Design review of a nanobody against Salibacter arsenate reductase

The target is arsenate reductase from Salibacter, possibly one domain of it. All structures and binding outcomes here are predicted, and none is measured.

Target sequence: MDRKTDNMSNSTTKQISLYLDPESNKGKQTLAYAQSEGLNIKAIDFTKTTLTPTQINRVLEGSGYEMRDLIDLSKLSEVKFPLEEASPQDWVKFLKANPCSLRFPIAFKDDKVVIVKTPMHLVDL

Starting nanobody: QVQLVESGGGLVQAEGSLRLSCLVSGDTFSFSRVGWYRQAPGKQREFVARILGNGRIEYADSVRGRFTISKDNSKKTLYLQMGSLQPEDTAVYYCRLSGWGSYWGQGTQVTVSS

Here is the predicted structure of the unmutated complex.
Amino acid sequence: MDRKTDNMSNSTTKQISLYLDPESNKGKQTLAYAQSEGLNIKAIDFTKTTLTPTQINRVLEGSGYEMRDLIDLSKLSEVKFPLEEASPQDWVKFLKANPCSLRFPIAFKDDKVVIVKTPMHLVDL
Amino acid sequence: QVQLVESGGGLVQAEGSLRLSCLVSGDTFSFSRVGWYRQAPGKQREFVARILGNGRIEYADSVRGRFTISKDNSKKTLYLQMGSLQPEDTAVYYCRLSGWGSYWGQGTQVTVSS
Repeated sequence: MDRKTDNMSNSTTKQISLYLDPESNKGKQTLAYAQSEGLNIKAIDFTKTTLTPTQINRVLEGSGYEMRDLIDLSKLSEVKFPLEEASPQDWVKFLKANPCSLRFPIAFKDDKVVIVKTPMHLVDL
Repeated sequence: QVQLVESGGGLVQAEGSLRLSCLVSGDTFSFSRVGWYRQAPGKQREFVARILGNGRIEYADSVRGRFTISKDNSKKTLYLQMGSLQPEDTAVYYCRLSGWGSYWGQGTQVTVSS
């Protein structure tokens, strides 16, 4: 009589959705760190899959950051953008046109979100 | 456009109380970071209290225990209940909304006499 043991457990740790630019140094370092720590991640290239307004709201809600703090401002030197007056719709349109302007990977796990300024920030999830 | 209008400032005796209000126009109030700052004559503007978009509240050490920040999302209004006021609390108090953008009110004067 062959019964599977009920004590066998697969890790069912909740998955981290990790938005990053895979060609960037921060993106590569964050992914390498997550793999070395054995984190359950789904990597999402934010240059191809733009963060939604809802996801951005979650980042801003819980952090000390404003939208302009998430942007590499040096990449705005050739683009006129009204930083002081931009609406949420203006920002979303900007990000769709300029996805590489985001400075940091961003990680989501359930209701938690973290801006990945260094790979070690993933442990706060 | 986002506009912030403070009210409730005035002259009060030491140990007295005041309640400041900030009415915010625009659709982003409920999920924005909202707070109070103050600027005394000849000094730089300093943080007083804030509510993050997720509801977490932070206070400056100098006001912890004496001031209470709150908001009413349905009225788009931010409040600051100020108690045990001292002359050192004399300043212009500014409302701030931040997140997608950064917006300031024009300020309301609070004067605490000894």

Numbering runs sequentially along each chain, not by an antibody scheme. The starting design sets CDR3 residue W100 against target P53, I56, N57, L60, M67, P88 and W91, a largely hydrophobic, helical patch. Nearby, binder G99 pairs backbones with target M67, and binder R96 forms a salt bridge with target E66. CDR1 and CDR2 meet target N57, E61 and G64. Each step mutates the baseline, the best design so far. Mutations are always in the nanobody.

Step 1. L52V in CDR2 accompanies S98G and G101L in CDR3. L52 grazes target E61, S98 packs on target E66, and G101 has no steady contact. Predicted binding is reduced, and no reliable pose emerges. Moving a glycine may disturb the loop around W100, but the three effects cannot be separated.

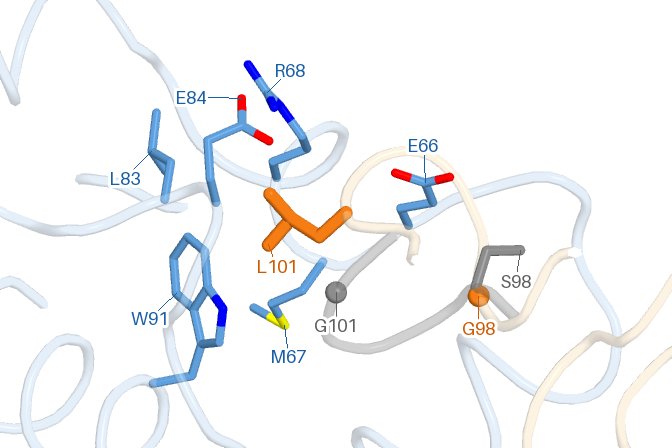
G101L and S98G near target E66, M67 and W91, with old side chains gray, new ones orange and target residues blue. In every panel, a dashed line is a polar contact in that particular model; the discussion ignores those that don't recur across predictions.

Step 2. W100I replaces the tryptophan that covers the hydrophobic patch and hydrogen-bonds to target N57 and W91. The variant is less likely to bind, by the model, and its placement is uncertain. Isoleucine is hydrophobic but probably too small to span this surface.

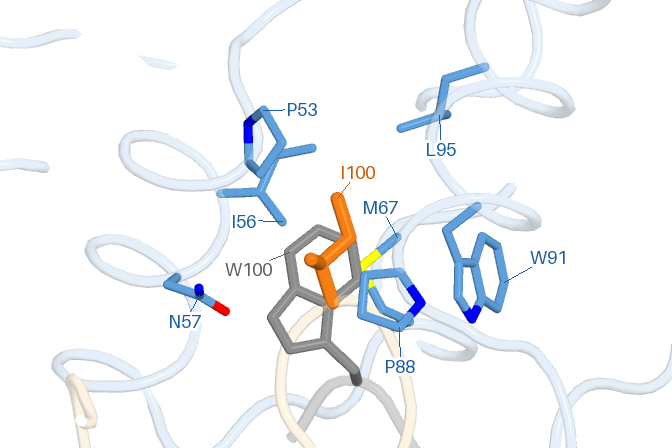
W100I among target P53, I56, M67 and W91.

Step 3. R96M removes the CDR3 charge paired with target E66. Computed binding goes down, with no dependable pose. Methionine keeps a long, flexible chain, so the missing salt bridge is the likely cause.

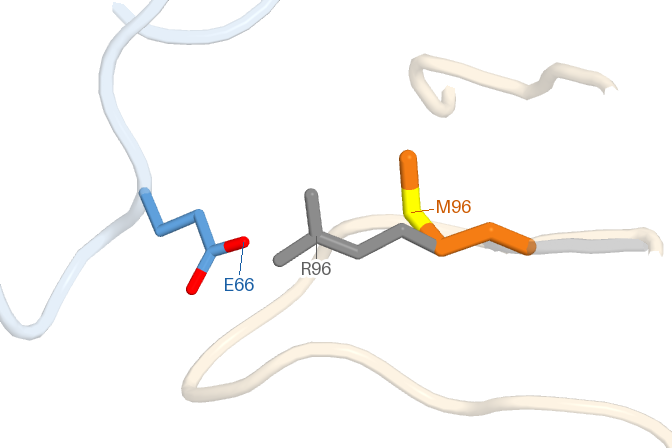
R96M overlaid beside target E66.

Step 4. W100F puts a smaller aromatic ring on the patch around target L60 and W91. It is predicted to bind more weakly and finds no clear seat. Aromaticity alone seems insufficient: phenylalanine lacks both the breadth of tryptophan and its hydrogen-bonding ring NH.

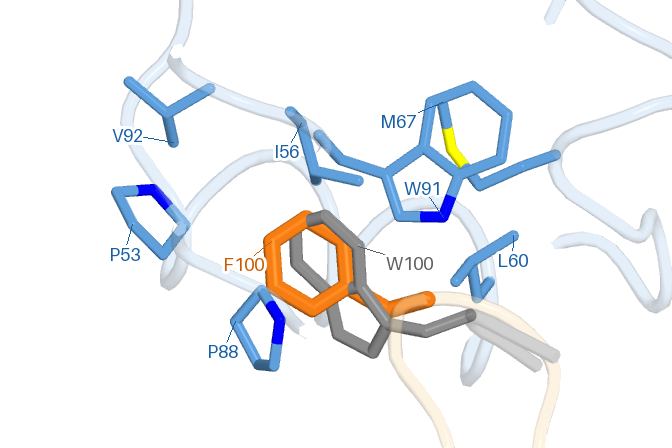
W100F among target I56, L60, P88 and W91.

Step 5. R96S and S98W change two residues that contact target E66, by salt bridge and packing respectively. The pair is disfavored by the calculation, which cannot place it securely. Losing the charge could suffice, as in step 3, so the effect of the added bulk is unknown.

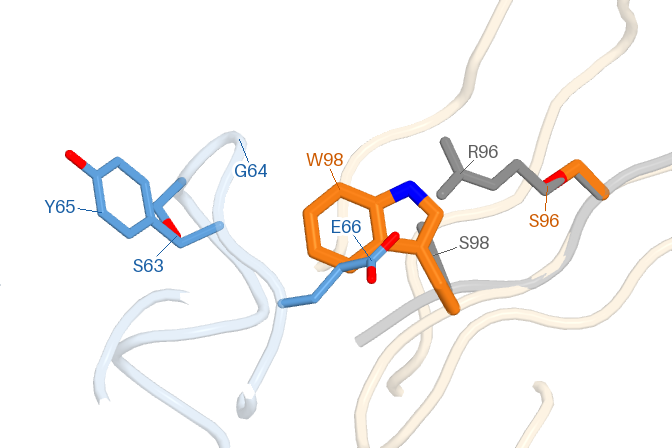
R96S and S98W overlaid near target Y65 and E66.

Step 6. L52A trims the CDR2 leucine that grazes target E61. Predicted binding is improved, and this becomes the baseline. The alanine still only brushes E61, but binder R33 gains a hydrogen bond to the backbone of target L60. The gain may come from a shift in seating, since the local contact does not explain it.

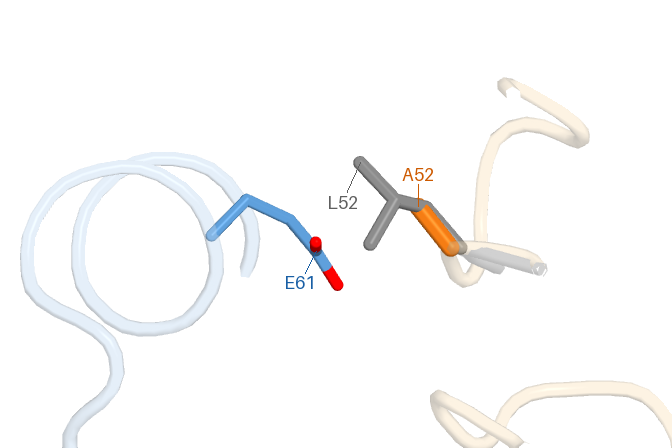
L52A overlaid beside target E61.

Step 7. F31Y in CDR1 joins S98R and S102R in CDR3. In this baseline F31 packs on target P88, while S98 skims target E66 and S102 hydrogen-bonds to it. Computed binding goes down sharply, leaving no trustworthy pose. Two more arginines may crowd the glutamate, though no single mutation is isolated.

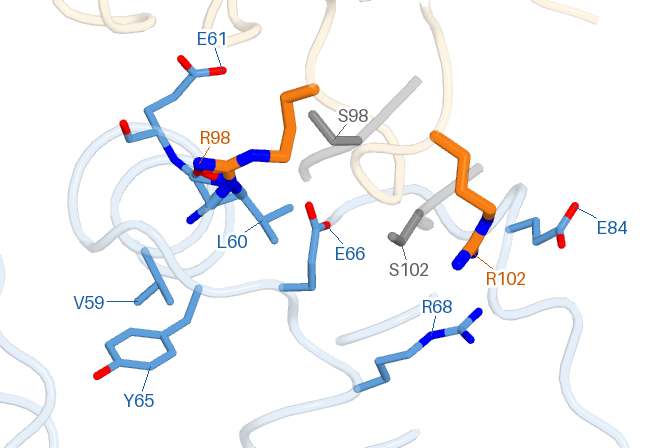
S98R and S102R near target Y65, E66 and R68.

Step 8. S98R alone lengthens the serine that skims target E66. The variant is much less likely to bind, by the model, and its orientation is unresolved. Despite the complementary charge, there is probably too little room for arginine. This mutation could account for step 7 by itself.

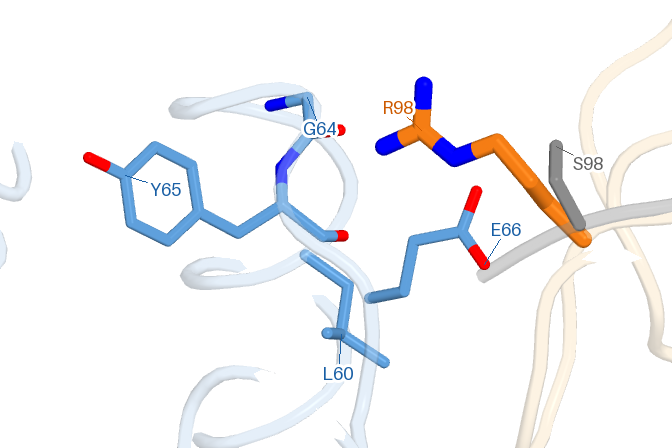
S98R overlaid near target L60, Y65 and E66.

Step 9. R33I and G99L alter two residues that bond to the target's main chain, R33 at L60 and G64, and G99 at M67. The calculation strongly disfavors the pair and settles on no pose. Isoleucine cannot make arginine's side-chain hydrogen bonds, and leucine may obstruct the backbone pairing. Either could be responsible.

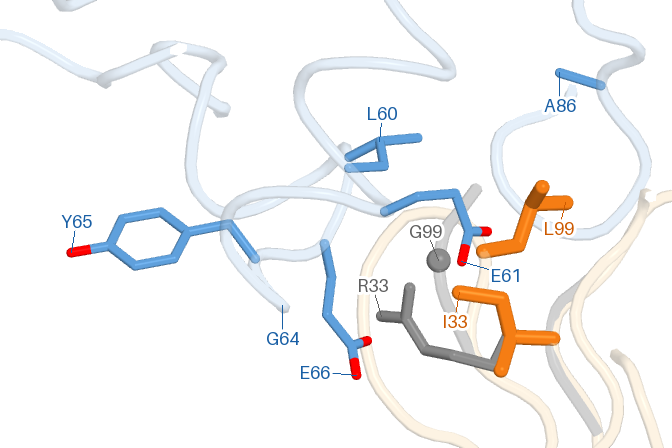
R33I and G99L overlaid near target L60, G64 and E66.

Step 10. G99Y alone adds a ring to the glycine paired with target M67. It is predicted to bind far more weakly, without a credible pose. Tyrosine has the same backbone bonding groups, so the likely obstacle is space, or a loop shape that needs glycine.

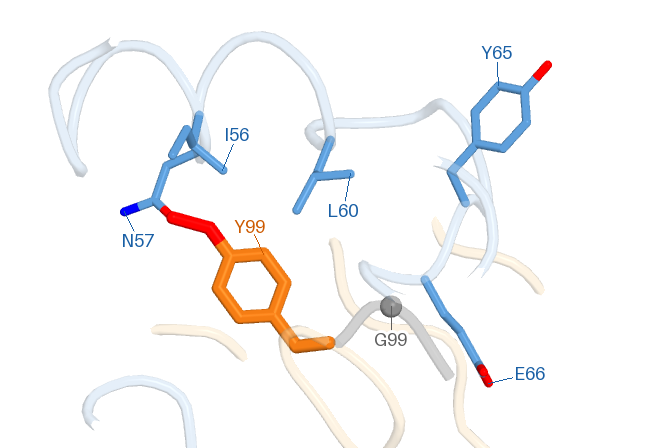
G99Y near target L60, Y65 and E66.

Step 11. F31M, R33L and G99H change the packing on target P88, the bonds to target L60 and G64, and the residue paired with target M67. Predicted binding is greatly reduced, and the docking is uncertain. This fits a need for glycine at 99, though the CDR1 mutations may contribute.

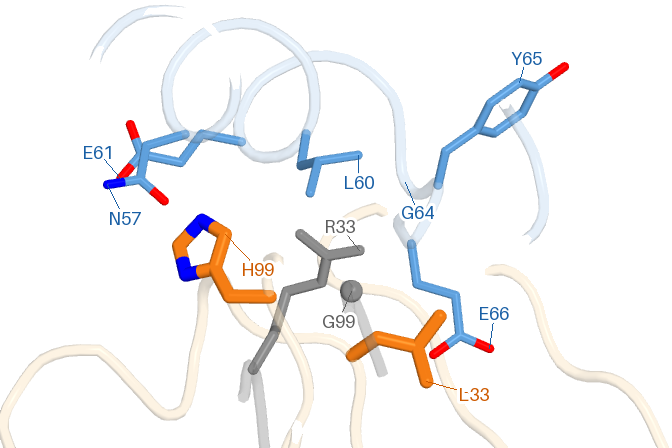
R33L and G99H near target L60, G64 and E66.

Step 12. F31Q and Y103S remove two rings. F31 rests on target P88, and Y103 in CDR3 packs on target E84 and hydrogen-bonds to its backbone. Computed binding goes down steeply, with no convincing arrangement. These polar replacements probably give up useful packing, but their shares are unknown.

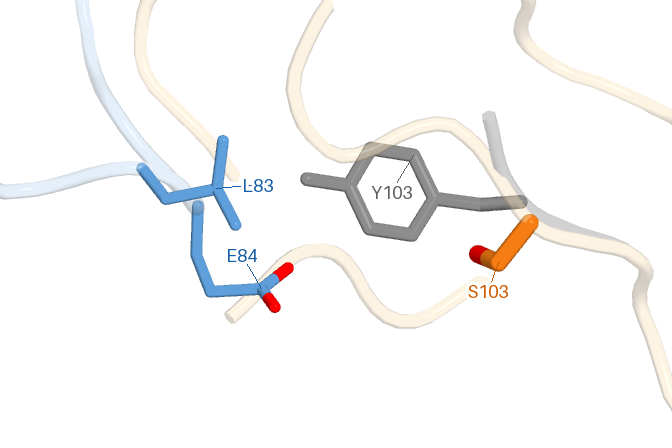
Y103S overlaid near target L83 and E84.

Step 13. S102N enlarges the serine that hydrogen-bonds to target E66. This conservative mutation is strongly disfavored by the calculation and yields no firm pose. Asparagine can also donate a hydrogen bond, so size or geometry may be the constraint.

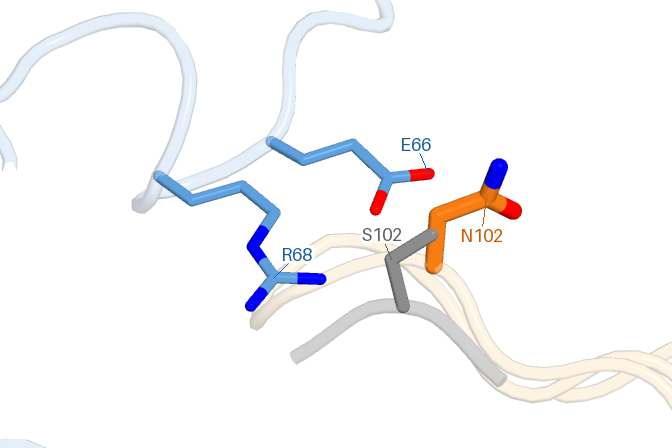
S102N overlaid near target E66 and R68.

Step 14. T28G and F31Y both lie in CDR1, where T28 brushes target A86 and F31 packs on target P88. The variant is more likely to bind, by the model, and is carried forward. Y31 stays on P88, and G28 grazes it. Binder D27 now hydrogen-bonds to target S87 and the Q89 backbone, and framework residue V2 packs on S87, while W100 loses its packing on target N57. Glycine may let CDR1 settle closer, but neither mutation is isolated.

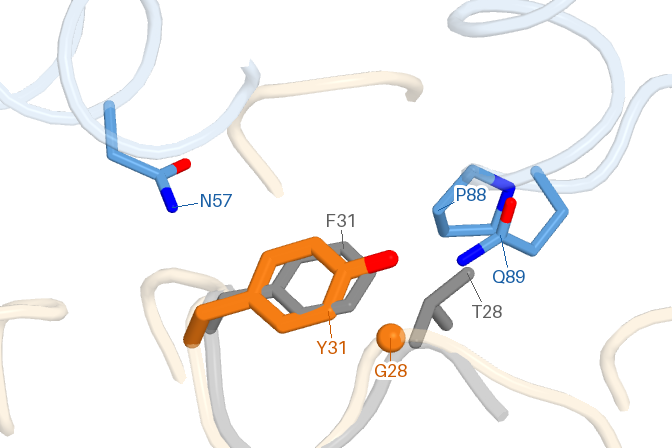
T28G and F31Y overlaid near target N57, P88 and Q89.

Step 15. Y31L, S32A and Y103F each remove a hydroxyl. Y31 packs on target P88 and S32 grazes it, while Y103 packs on target A86 and P88 and bonds to the A86 backbone. The design is predicted to bind much more tightly and becomes the baseline. The L31 backbone hydrogen-bonds to target N57, A32 still grazes P88, and F103 packs on target E85 and S87. Target E66 gains a salt bridge from R33 and a hydrogen bond from the G99 backbone, while W100 loses its backbone bond to target W91. Reseating around E66 may explain the gain, which belongs to the three mutations together.

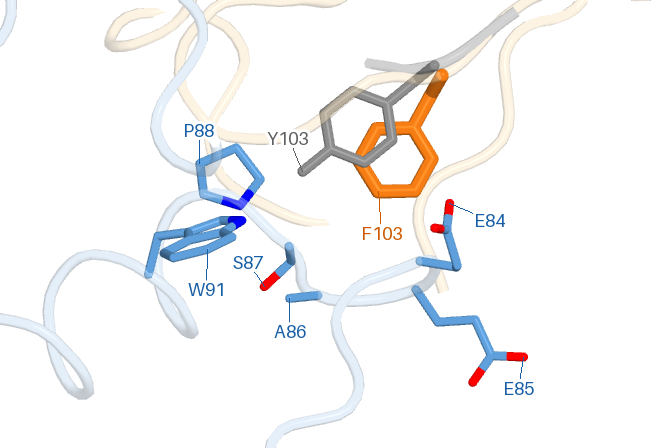
Y103F near target E85, A86, S87 and P88.

Step 16. D27F, L31T and W100Q alter the bonds to target S87 and Q89, the residue bonded through its backbone to target N57, and the ring on the hydrophobic patch. Predicted binding is sharply reduced, and no pose holds up. Losing tryptophan is a likely cause, given steps 2 and 4, and losing the aspartate's hydrogen bonds may add to it.

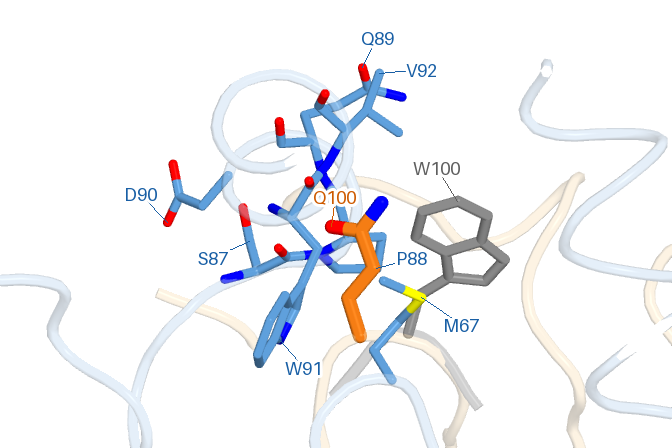
W100Q overlaid near target M67, P88, W91 and V92.

Step 17. A52K and N54Y change the CDR2 residues at target E61, where A52 packs and N54 hydrogen-bonds. Predicted binding is essentially unchanged, and the baseline stays. K52 packs on E61 without a salt bridge, and Y54 packs on target T54 and N57. The new packing may offset the lost hydrogen bond.

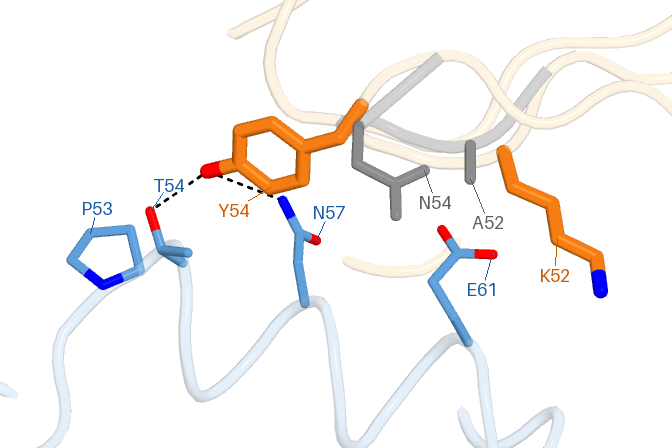
A52K and N54Y near target T54, N57 and E61.

The best design comes from step 15 and carries T28G, F31L, S32A, L52A and Y103F relative to the start. Its predicted binding is greatly improved, though the modelled interface is only moderately confident.

Final nanobody: QVQLVESGGGLVQAEGSLRLSCLVSGDGFSLARVGWYRQAPGKQREFVARIAGNGRIEYADSVRGRFTISKDNSKKTLYLQMGSLQPEDTAVYYCRLSGWGSFWGQGTQVTVSS

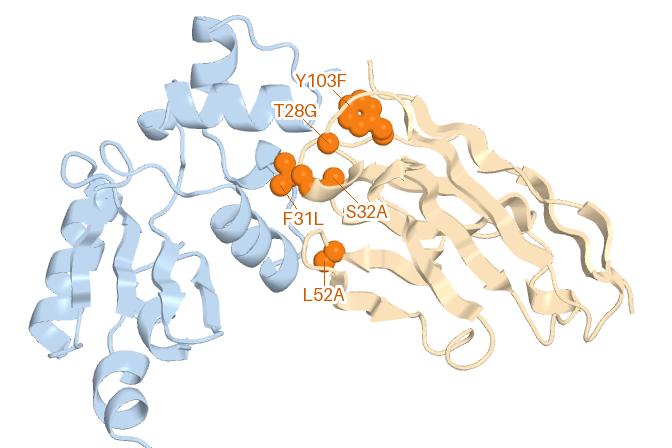
The final complex, with the target pale blue, the binder pale orange and side chains that differ from the start as orange spheres.

Against this target, the predictions favor tryptophan at binder position 100, covering target P53, I56, L60, M67, P88, W91 and V92 and hydrogen-bonding to N57. They favor glycine at 99 for backbone pairing with target M67, and arginine at 96 opposite target E66. R33 also engages E66, although it is never mutated alone. Small serines suit 98 and 102.

Along target E85 to Q89, the favored design packs V2 and F103 and makes hydrogen bonds through D27. Its G28, L31 and A32 are supported only in combination. CDR2, facing target E61, appears more tolerant: alanine is favored over leucine at 52, yet lysine is accommodated alongside Y54. The predictions argue against shrinking W100, neutralizing R96, or adding bulk at 98, 99 or 102, even when the added charge complements the target.